User: The target is frataxin from Hexamita inflata.

Target sequence: MNSHVCKCEPFTAIADKCLEEVTKYIDKKLPDAETKESHGVFAFKTDAGEFVLNRQVPEKQMWLSSPVSGPSHFDYVQNRFYEKNKKIGLSELLEKEIDQILKQ

Starting minibinder: SEEDEEEAETVALWIEAYRRAPRARRAEYGETFQIMLRQIQRMIRANRDDEDLQRRLIFLRGELEEILREIRRLAAAEAARAQ

Co-folded model of the target and the binder:
């Protein structure tokens, strides 16, 4: 294991990995969805409307606009992105809402 | 610069997200950005000794203020049309 495992990664790298993982998840779940990828941003369209996810480096947050739950801001805590006001993680929220959209 | 390009993209991105949001969700954008603005202001006060972080937080505060200003303008225009 190289020395990077023993140190915190820069937030930008963590956030970009998160964006990449969300992109892969959406590509799997919604293979026909119109998507847009730009620096620090991933957006995709669903039957419920458009989701937009972008990193916010100074606050160490991910910001989400969801047509289902509205806007959210997730802090990076305990190796995951968590929205303290809604008491939900980013992955959990997306999985729940995408499953909900797919069942309609 | 890259920071200037990111700023312009963030403001435009979130104004467009507001405009494309379902009407039922649009009021939540102003509320959420106010919460985030208060959080940034607390962080600016709590991190006075970190000049780099201070500069970046002040920059983000400006972005949030501009997003809020434009969202309020759009909401007012929408309300006027609904009469």
């Amino acid at each position: 294991m190289n020395s990077h495992v023993c140190k915190c990664e820069p937030f930008t790298a963590i956030a970009d990995k998160c964006l990449e993982e969300v992109t892969k998840y959406i590509d799997k779940k919604l293979p026909d969805a119109e998507t847009k990828e730009s620096h620090g941003v991933f957006a995709f369209k669903t039957d419920a409307g458009e989701f937009v996810l972008n990193r916010q480096v100074p606050e160490k947050q991910m910001w989400l606009s969801s047509p289902v739950s509205g806007p959210s801001h997730f802090d990076y805590v305990q190796n995951r992105f968590y929205e303290k006001n809604k008491k939900i993680g980013l992955s959990e929220l997306l999985e729940k809402e995408i499953d909900q959209i797919l069942k309609q | 610069s890259e920071e200037d390009e990111e700023e312009a993209e963030t403001v435009a991105l979130w104004i467009e997200a507001y405009r494309r949001a379902p009407r039922a969700r649009r009021a939540e954008y102003g509320e959420t950005f106010q919460i985030m603005l208060r959080q940034i202001q607390r962080m600016i006060r709590a991190n006075r000794d970190d000049e780099d972080l201070q500069r970046r937080l002040i920059f983000l505060r400006g972005e949030l203020e501009e997003i809020l200003r434009e969202i309020r303008r759009l909401a007012a225009a929408e309300a006027a049309r609904a009469q």

Advisor: All structures and outcomes here are computed predictions, not measurements, and real binding may differ.

User: With the starting design as the reference, what does L60E do?

Advisor: Predicted affinity falls sharply. Leu60, on the binder's third helix, rests against the target's Pro58 and Glu59, whereas the glutamate variant cannot be placed reliably. Putting a negative charge beside Glu59 while removing a nonpolar contact is a likely cause.

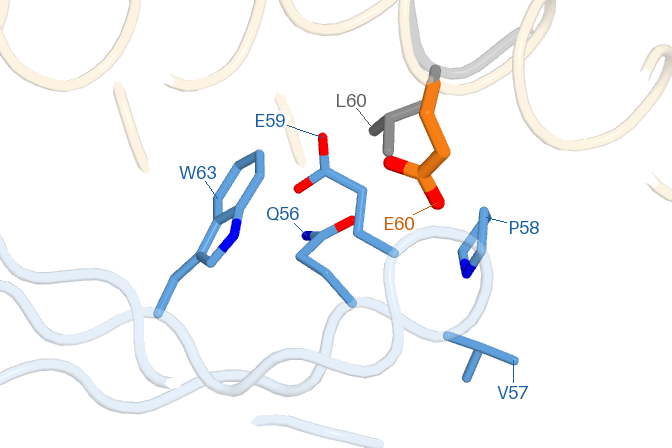
L60E overlaid on the earlier pose near target Pro58 and Glu59, with the old side chain gray, the new one orange and target residues blue. The close-ups each come from a single predicted structure, whose polar contacts are dashed; the text follows the consensus of the predictions, so the two can differ.

User: What about A17K, on the first helix?

Advisor: This is expected to be a much weaker binder. Its original Ala17 only grazes target Ser65, and with lysine no dependable binding arrangement emerges. There may be too little room for a long, charged side chain.

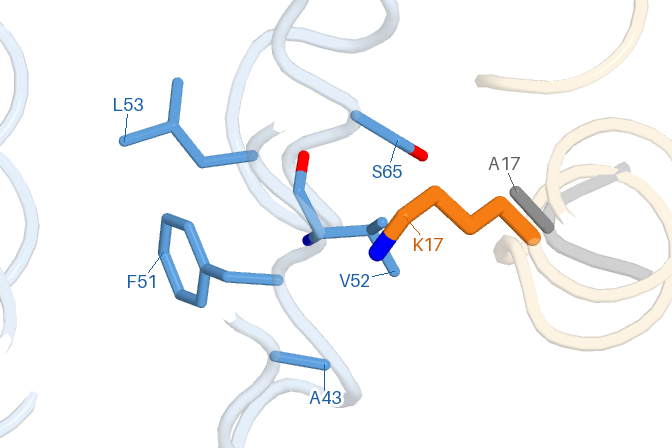
A17K overlaid on the earlier pose, with target Val52 and Ser65.

User: How does L60Y fare?

Advisor: Predicted affinity decreases greatly. Leucine's fit against target Pro58 and Glu59 gives way to an uncertain pose. Tyrosine is uncharged, so repulsion cannot explain both swaps here; leucine's shape and nonpolar character probably matter.

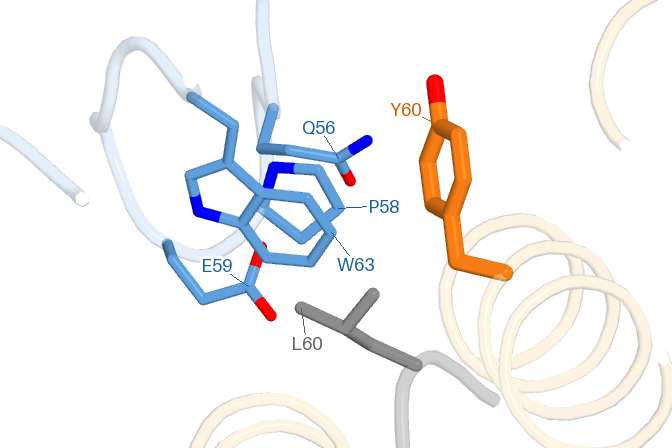
L60Y beside target Pro58, Glu59 and Trp63.

User: And Y29F, on the second helix?

Advisor: There is a large fall in predicted affinity. Binder Tyr29 hydrogen-bonds to target Ser65 and lies against both it and Pro71. Phenylalanine lacks only the hydroxyl, yet the binder's placement becomes unreliable, suggesting that this bond helps anchor it.

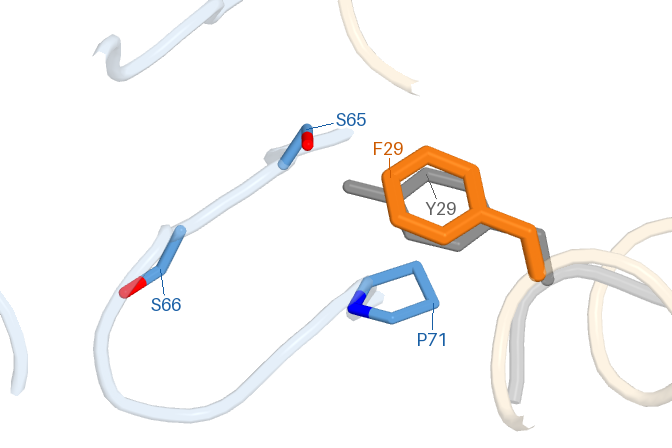
Y29F with target Ser65 and Pro71.

User: What happens with T10I?

Advisor: Predicted affinity rises substantially, and this becomes the reference. Binder Thr10 brushes target Gln56 and Trp63, while Ile10 brushes only Gln56, which now also meets binder Leu60. These small changes hardly explain the gain, though isoleucine may suit a helix and a partly buried site better.

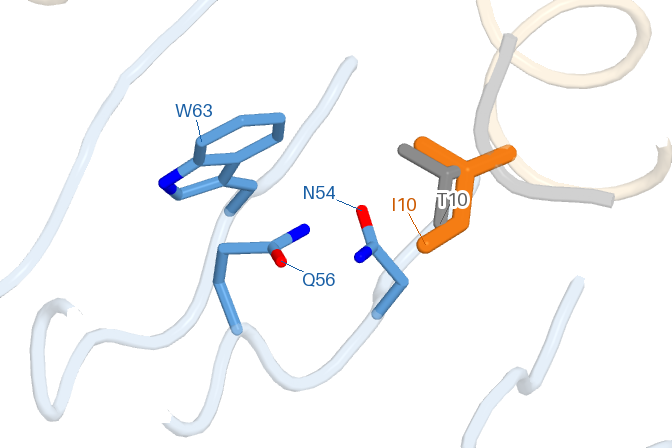
T10I among target Asn54, Gln56 and Trp63.

User: With Ile10 carried forward, what does L57F do?

Advisor: It is expected to bind far more weakly. Either side chain contacts target Pro58, but binder Leu60 trades target Gln56 for Trp63. The bulkier ring may disturb how the third helix sits.

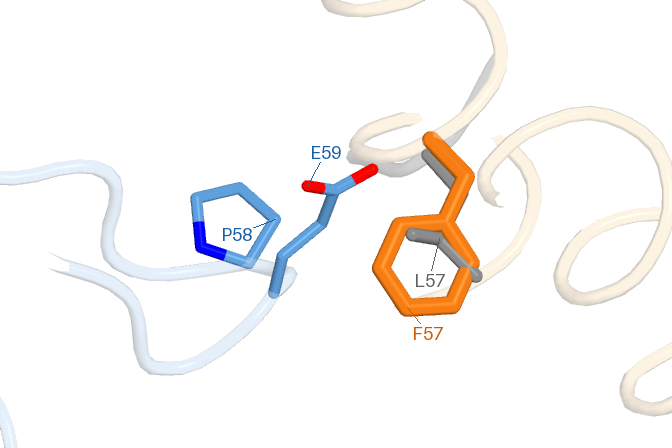
L57F next to target Pro58 and Glu59.

User: What is the prediction for W14T?

Advisor: Predicted affinity falls steeply. Binder Trp14 hydrogen-bonds to target Asn54 and spreads across Trp63, Leu64 and Ser65. With threonine there is no trustworthy pose, probably because so small a residue cannot cover that stretch of strand.

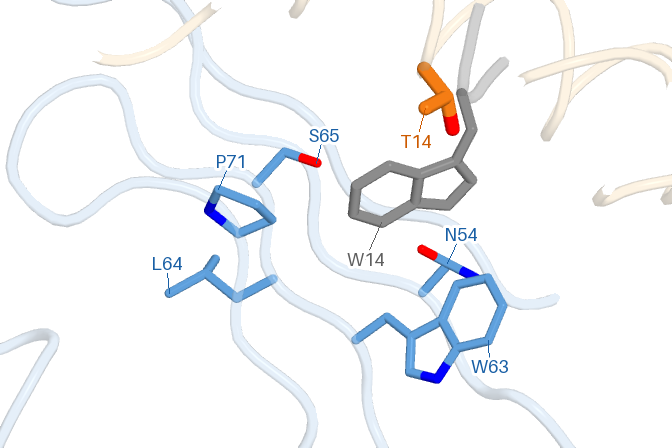
W14T with target Asn54, Trp63, Leu64 and Ser65.

User: How about E28D+Y29F together?

Advisor: Predicted affinity decreases. Both binder positions still touch target Pro71, but Phe29 loses tyrosine's hydrogen bond and packing with target Ser65, and binder Arg25 loses its bond to the backbone of target Val68. This fits the earlier Y29F result, although the effect of E28D is not isolated.

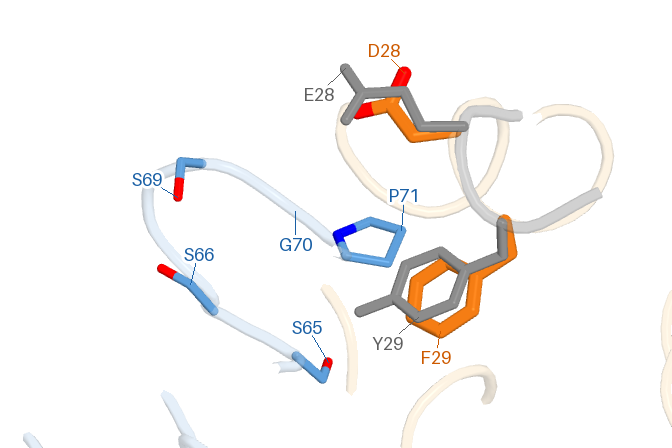
E28D+Y29F near target Ser65 and Pro71.

User: What does L13A+T32D give?

Advisor: A large increase in predicted affinity, so both swaps join Ile10 in the reference. Binder Leu13 touches target Val41, Val52 and Asn54; alanine keeps only Val52. Binder Asp32 retains threonine's contact with target Pro71, adds Trp63 and hydrogen-bonds to His73, a suitable partner for a carboxylate.

The binder also shifts, bringing its Ile10 onto target Asn54 and its Trp14 onto target Pro71, while some second-helix contacts disappear. This reseating may account for the gain, but neither swap can be credited alone.

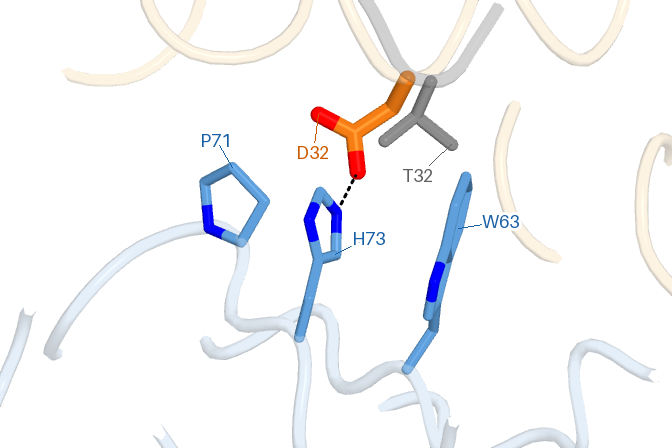
T32D with target Trp63, Pro71 and His73, the old binder overlaid on the new pose.

User: From there, what about E7R+W14Q?

Advisor: The pair is expected to make a weaker binder. Its Glu7 only skims target Gln56, while arginine reaches Pro58. Binder Gln14 preserves the hydrogen bond to target Asn54 but gives up tryptophan's contacts with Trp63, Leu64, Ser65 and Pro71. Losing the ring's broad surface is a plausible cause, though E7R may contribute.

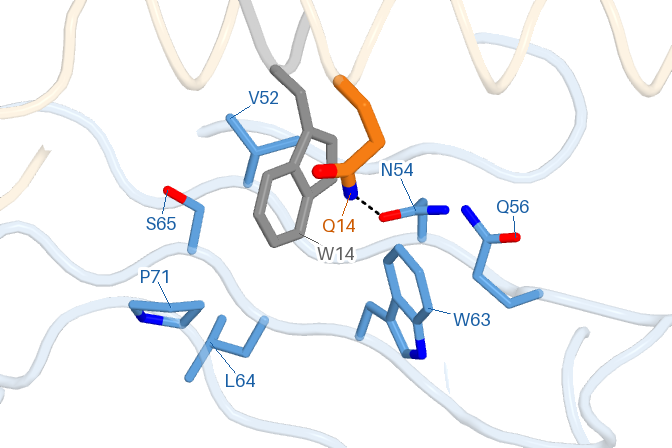
W14Q with target Asn54, Trp63 and Pro71.

User: How does A17V compare?

Advisor: Predicted affinity is much lower. Binder Ala17 lightly touches target Glu50, Val52 and Ser65. Valine presses against Val52, but binder Pro22 leaves target Pro67 and binder Asp32 leaves target Pro71. As with lysine, extra bulk seems to disrupt a close fit.

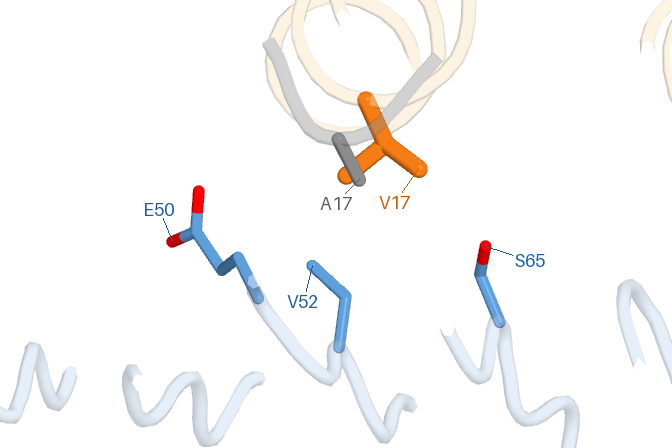
A17V facing target Glu50, Val52 and Ser65.

User: And the step E6W+Y29T?

Advisor: Predicted affinity falls a long way. Binder Trp6 still touches target His39 but cannot form glutamate's salt bridge to Arg55. Binder Thr29 has a hydroxyl yet appears too short to reach tyrosine's target partners, Ser65 and Pro71. Either loss could matter.

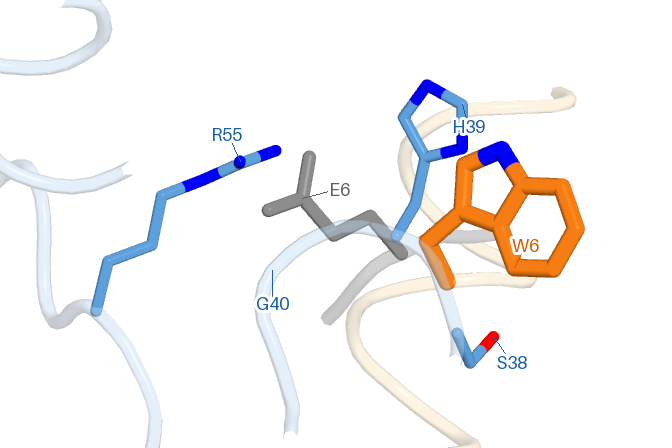
E6W beside target His39 and Arg55.

User: What does D32L do?

Advisor: Predicted affinity is essentially unchanged, and the reference keeps Asp32. Leucine stays against target Trp63, loses Pro71 and replaces the hydrogen bond to His73 with packing. That bond appears dispensable when nonpolar contact takes its place.

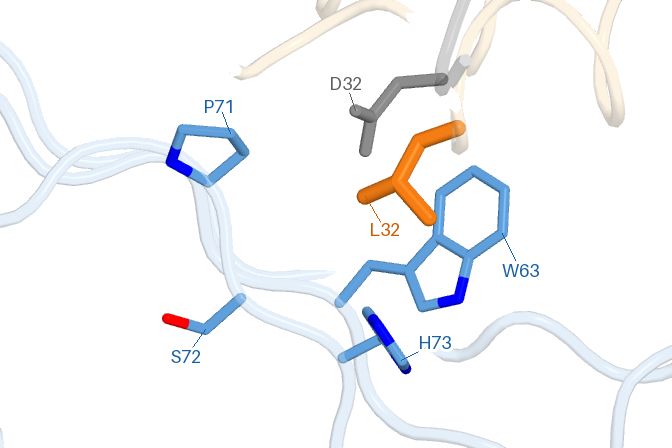
D32L with target Trp63, Pro71 and His73.

User: What about A13W?

Advisor: Expected affinity stays about level, so Ala13 remains. Alanine touches target Val52, whereas tryptophan extends to Lys36, Ser38 and Val41. Meanwhile binder Trp14 loses its hydrogen bond to target Asn54, so gains and losses may cancel. Position 13 apparently need not be small.

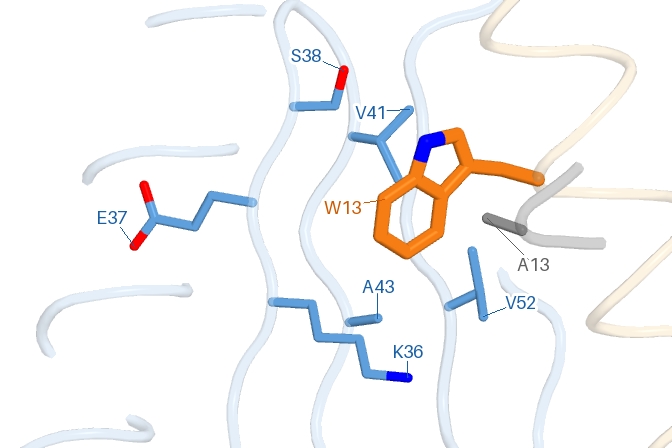
A13W near target Lys36, Ser38, Val41 and Val52.

User: How does Y29D turn out?

Advisor: A much weaker binder is expected. Aspartate loses tyrosine's hydrogen bond to target Ser65 and scarcely reaches Pro71. The binder's Pro22 and Arg25 also release target Pro67 and Ser69, respectively. Polarity without tyrosine's length and ring seems insufficient.

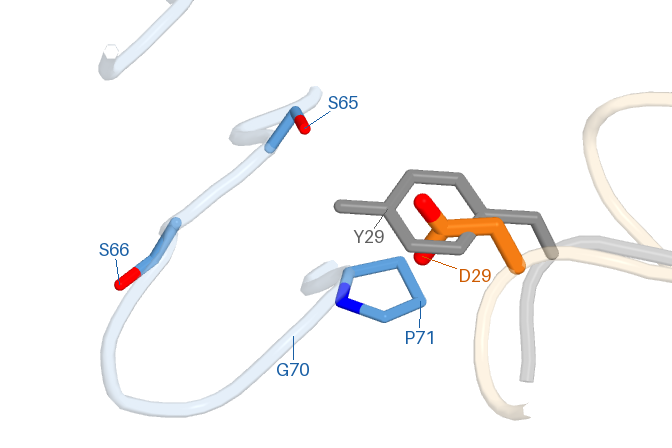
Y29D with target Ser65 and Pro71.

User: And R25K?

Advisor: Predicted affinity holds steady, and the reference retains Arg25. Lysine likewise donates a hydrogen bond to the backbone of target Val68 and lies along Ser69, so either long, basic residue appears to serve.

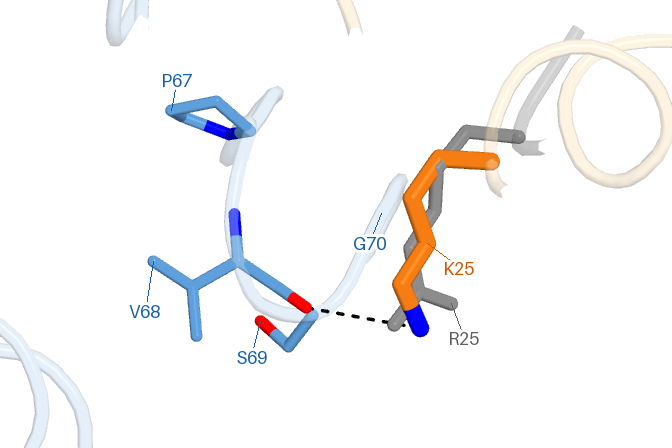
R25K alongside target Val68 and Ser69.

User: What comes of I35N?

Advisor: Predicted affinity increases, making this the reference. Binder Ile35 leans on target Trp63, while asparagine has no stable target partner. Binder Asp32 also loses its packing against target Trp63 and Pro71. The contacts do not explain the improvement.

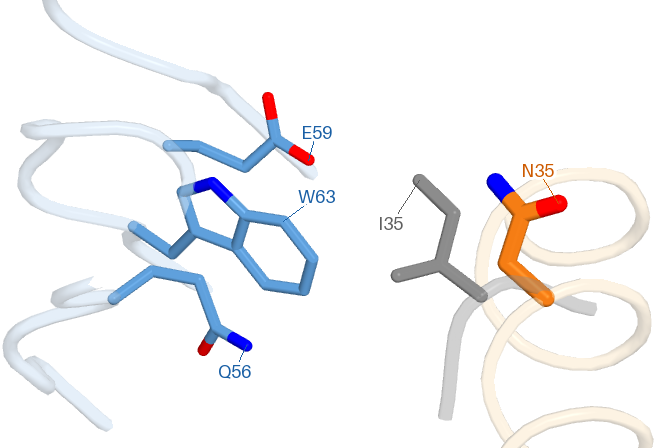
I35N near target Gln56, Glu59 and Trp63.

User: With Asn35 in place, what does I10D+A17Y do?

Advisor: Predicted affinity decreases drastically. In the reference, binder Ile10 rests on target Asn54 and binder Ala17 sits just within reach of target Glu50, Val52 and Ser65. The variant has no well-defined placement. Crowding at 17 would fit the other swaps there, but burying a charge at 10 could also be costly.

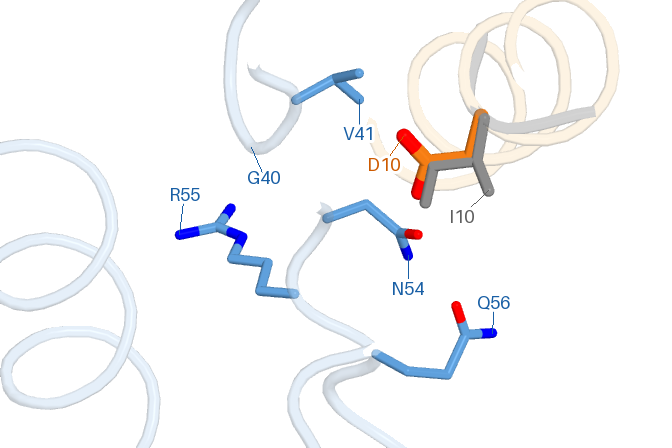
I10D overlaid on the earlier pose, with target Asn54, Arg55 and Gln56.

User: What is the effect of E6K?

Advisor: Predicted affinity falls. Binder Glu6 forms a salt bridge with target Arg55, while lysine contacts His39 instead, and binder Glu7 loses its hydrogen bond to target Gln56. The positively charged arginine probably favors an acidic partner.

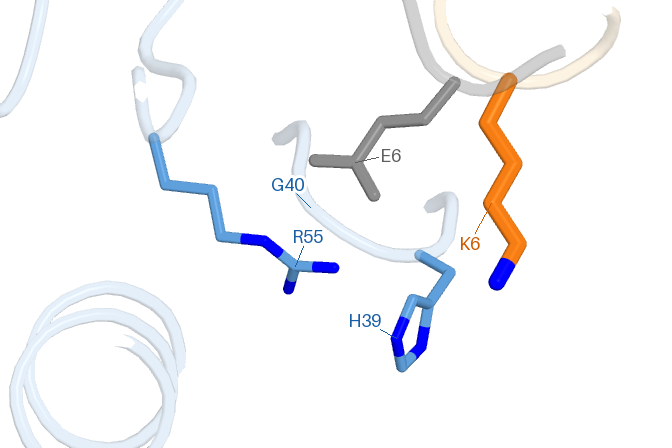
E6K beside target His39 and Arg55.

User: Which design is best overall?

Advisor: The one carrying T10I+L13A+T32D+I35N, which is expected to be a far stronger binder than the start and has a confidently predicted interface.

Final sequence: SEEDEEEAEIVAAWIEAYRRAPRARRAEYGEDFQNMLRQIQRMIRANRDDEDLQRRLIFLRGELEEILREIRRLAAAEAARAQ

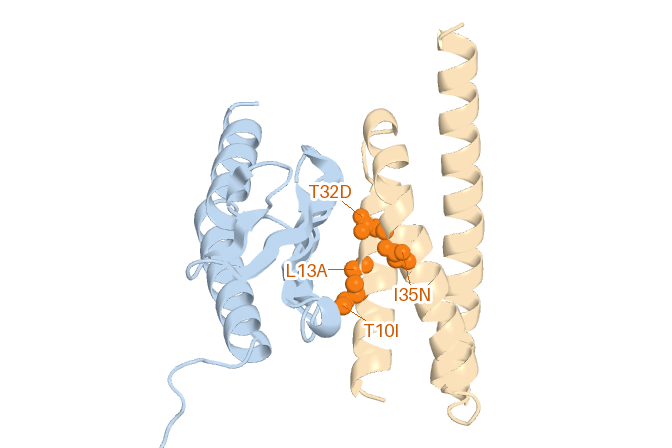
The whole final complex, with the target pale blue, the binder pale orange and side chains that differ from the start as orange spheres.

User: What does this target want from a binder?

Advisor: The predictions favor two aromatic anchors that combine packing with a hydrogen bond. Binder Trp14 covers the target strand from Trp63 to Ser65 and bonds to Asn54, while binder Tyr29 rests on target Pro71 and bonds to Ser65. Around them, the binder does best with a small alanine at 17, isoleucine rather than threonine at 10, and leucines at 57 and 60, near target Pro58.

Among polar positions, the predictions favor an acid at binder position 6 for target Arg55, and accept arginine or lysine at 25 for the backbone of target Val68. Asparagine is preferred to isoleucine at 35, for unclear reasons. Binder Ala13 and Asp32 help as a pair, though tryptophan at 13 or leucine at 32 does about as well.

For predicted affinity, the things to avoid are enlarging position 17, shrinking either aromatic anchor, removing the hydroxyl of binder Tyr29, reversing the charge at 6, and placing a ring at 57 or 60 or an acid at 60.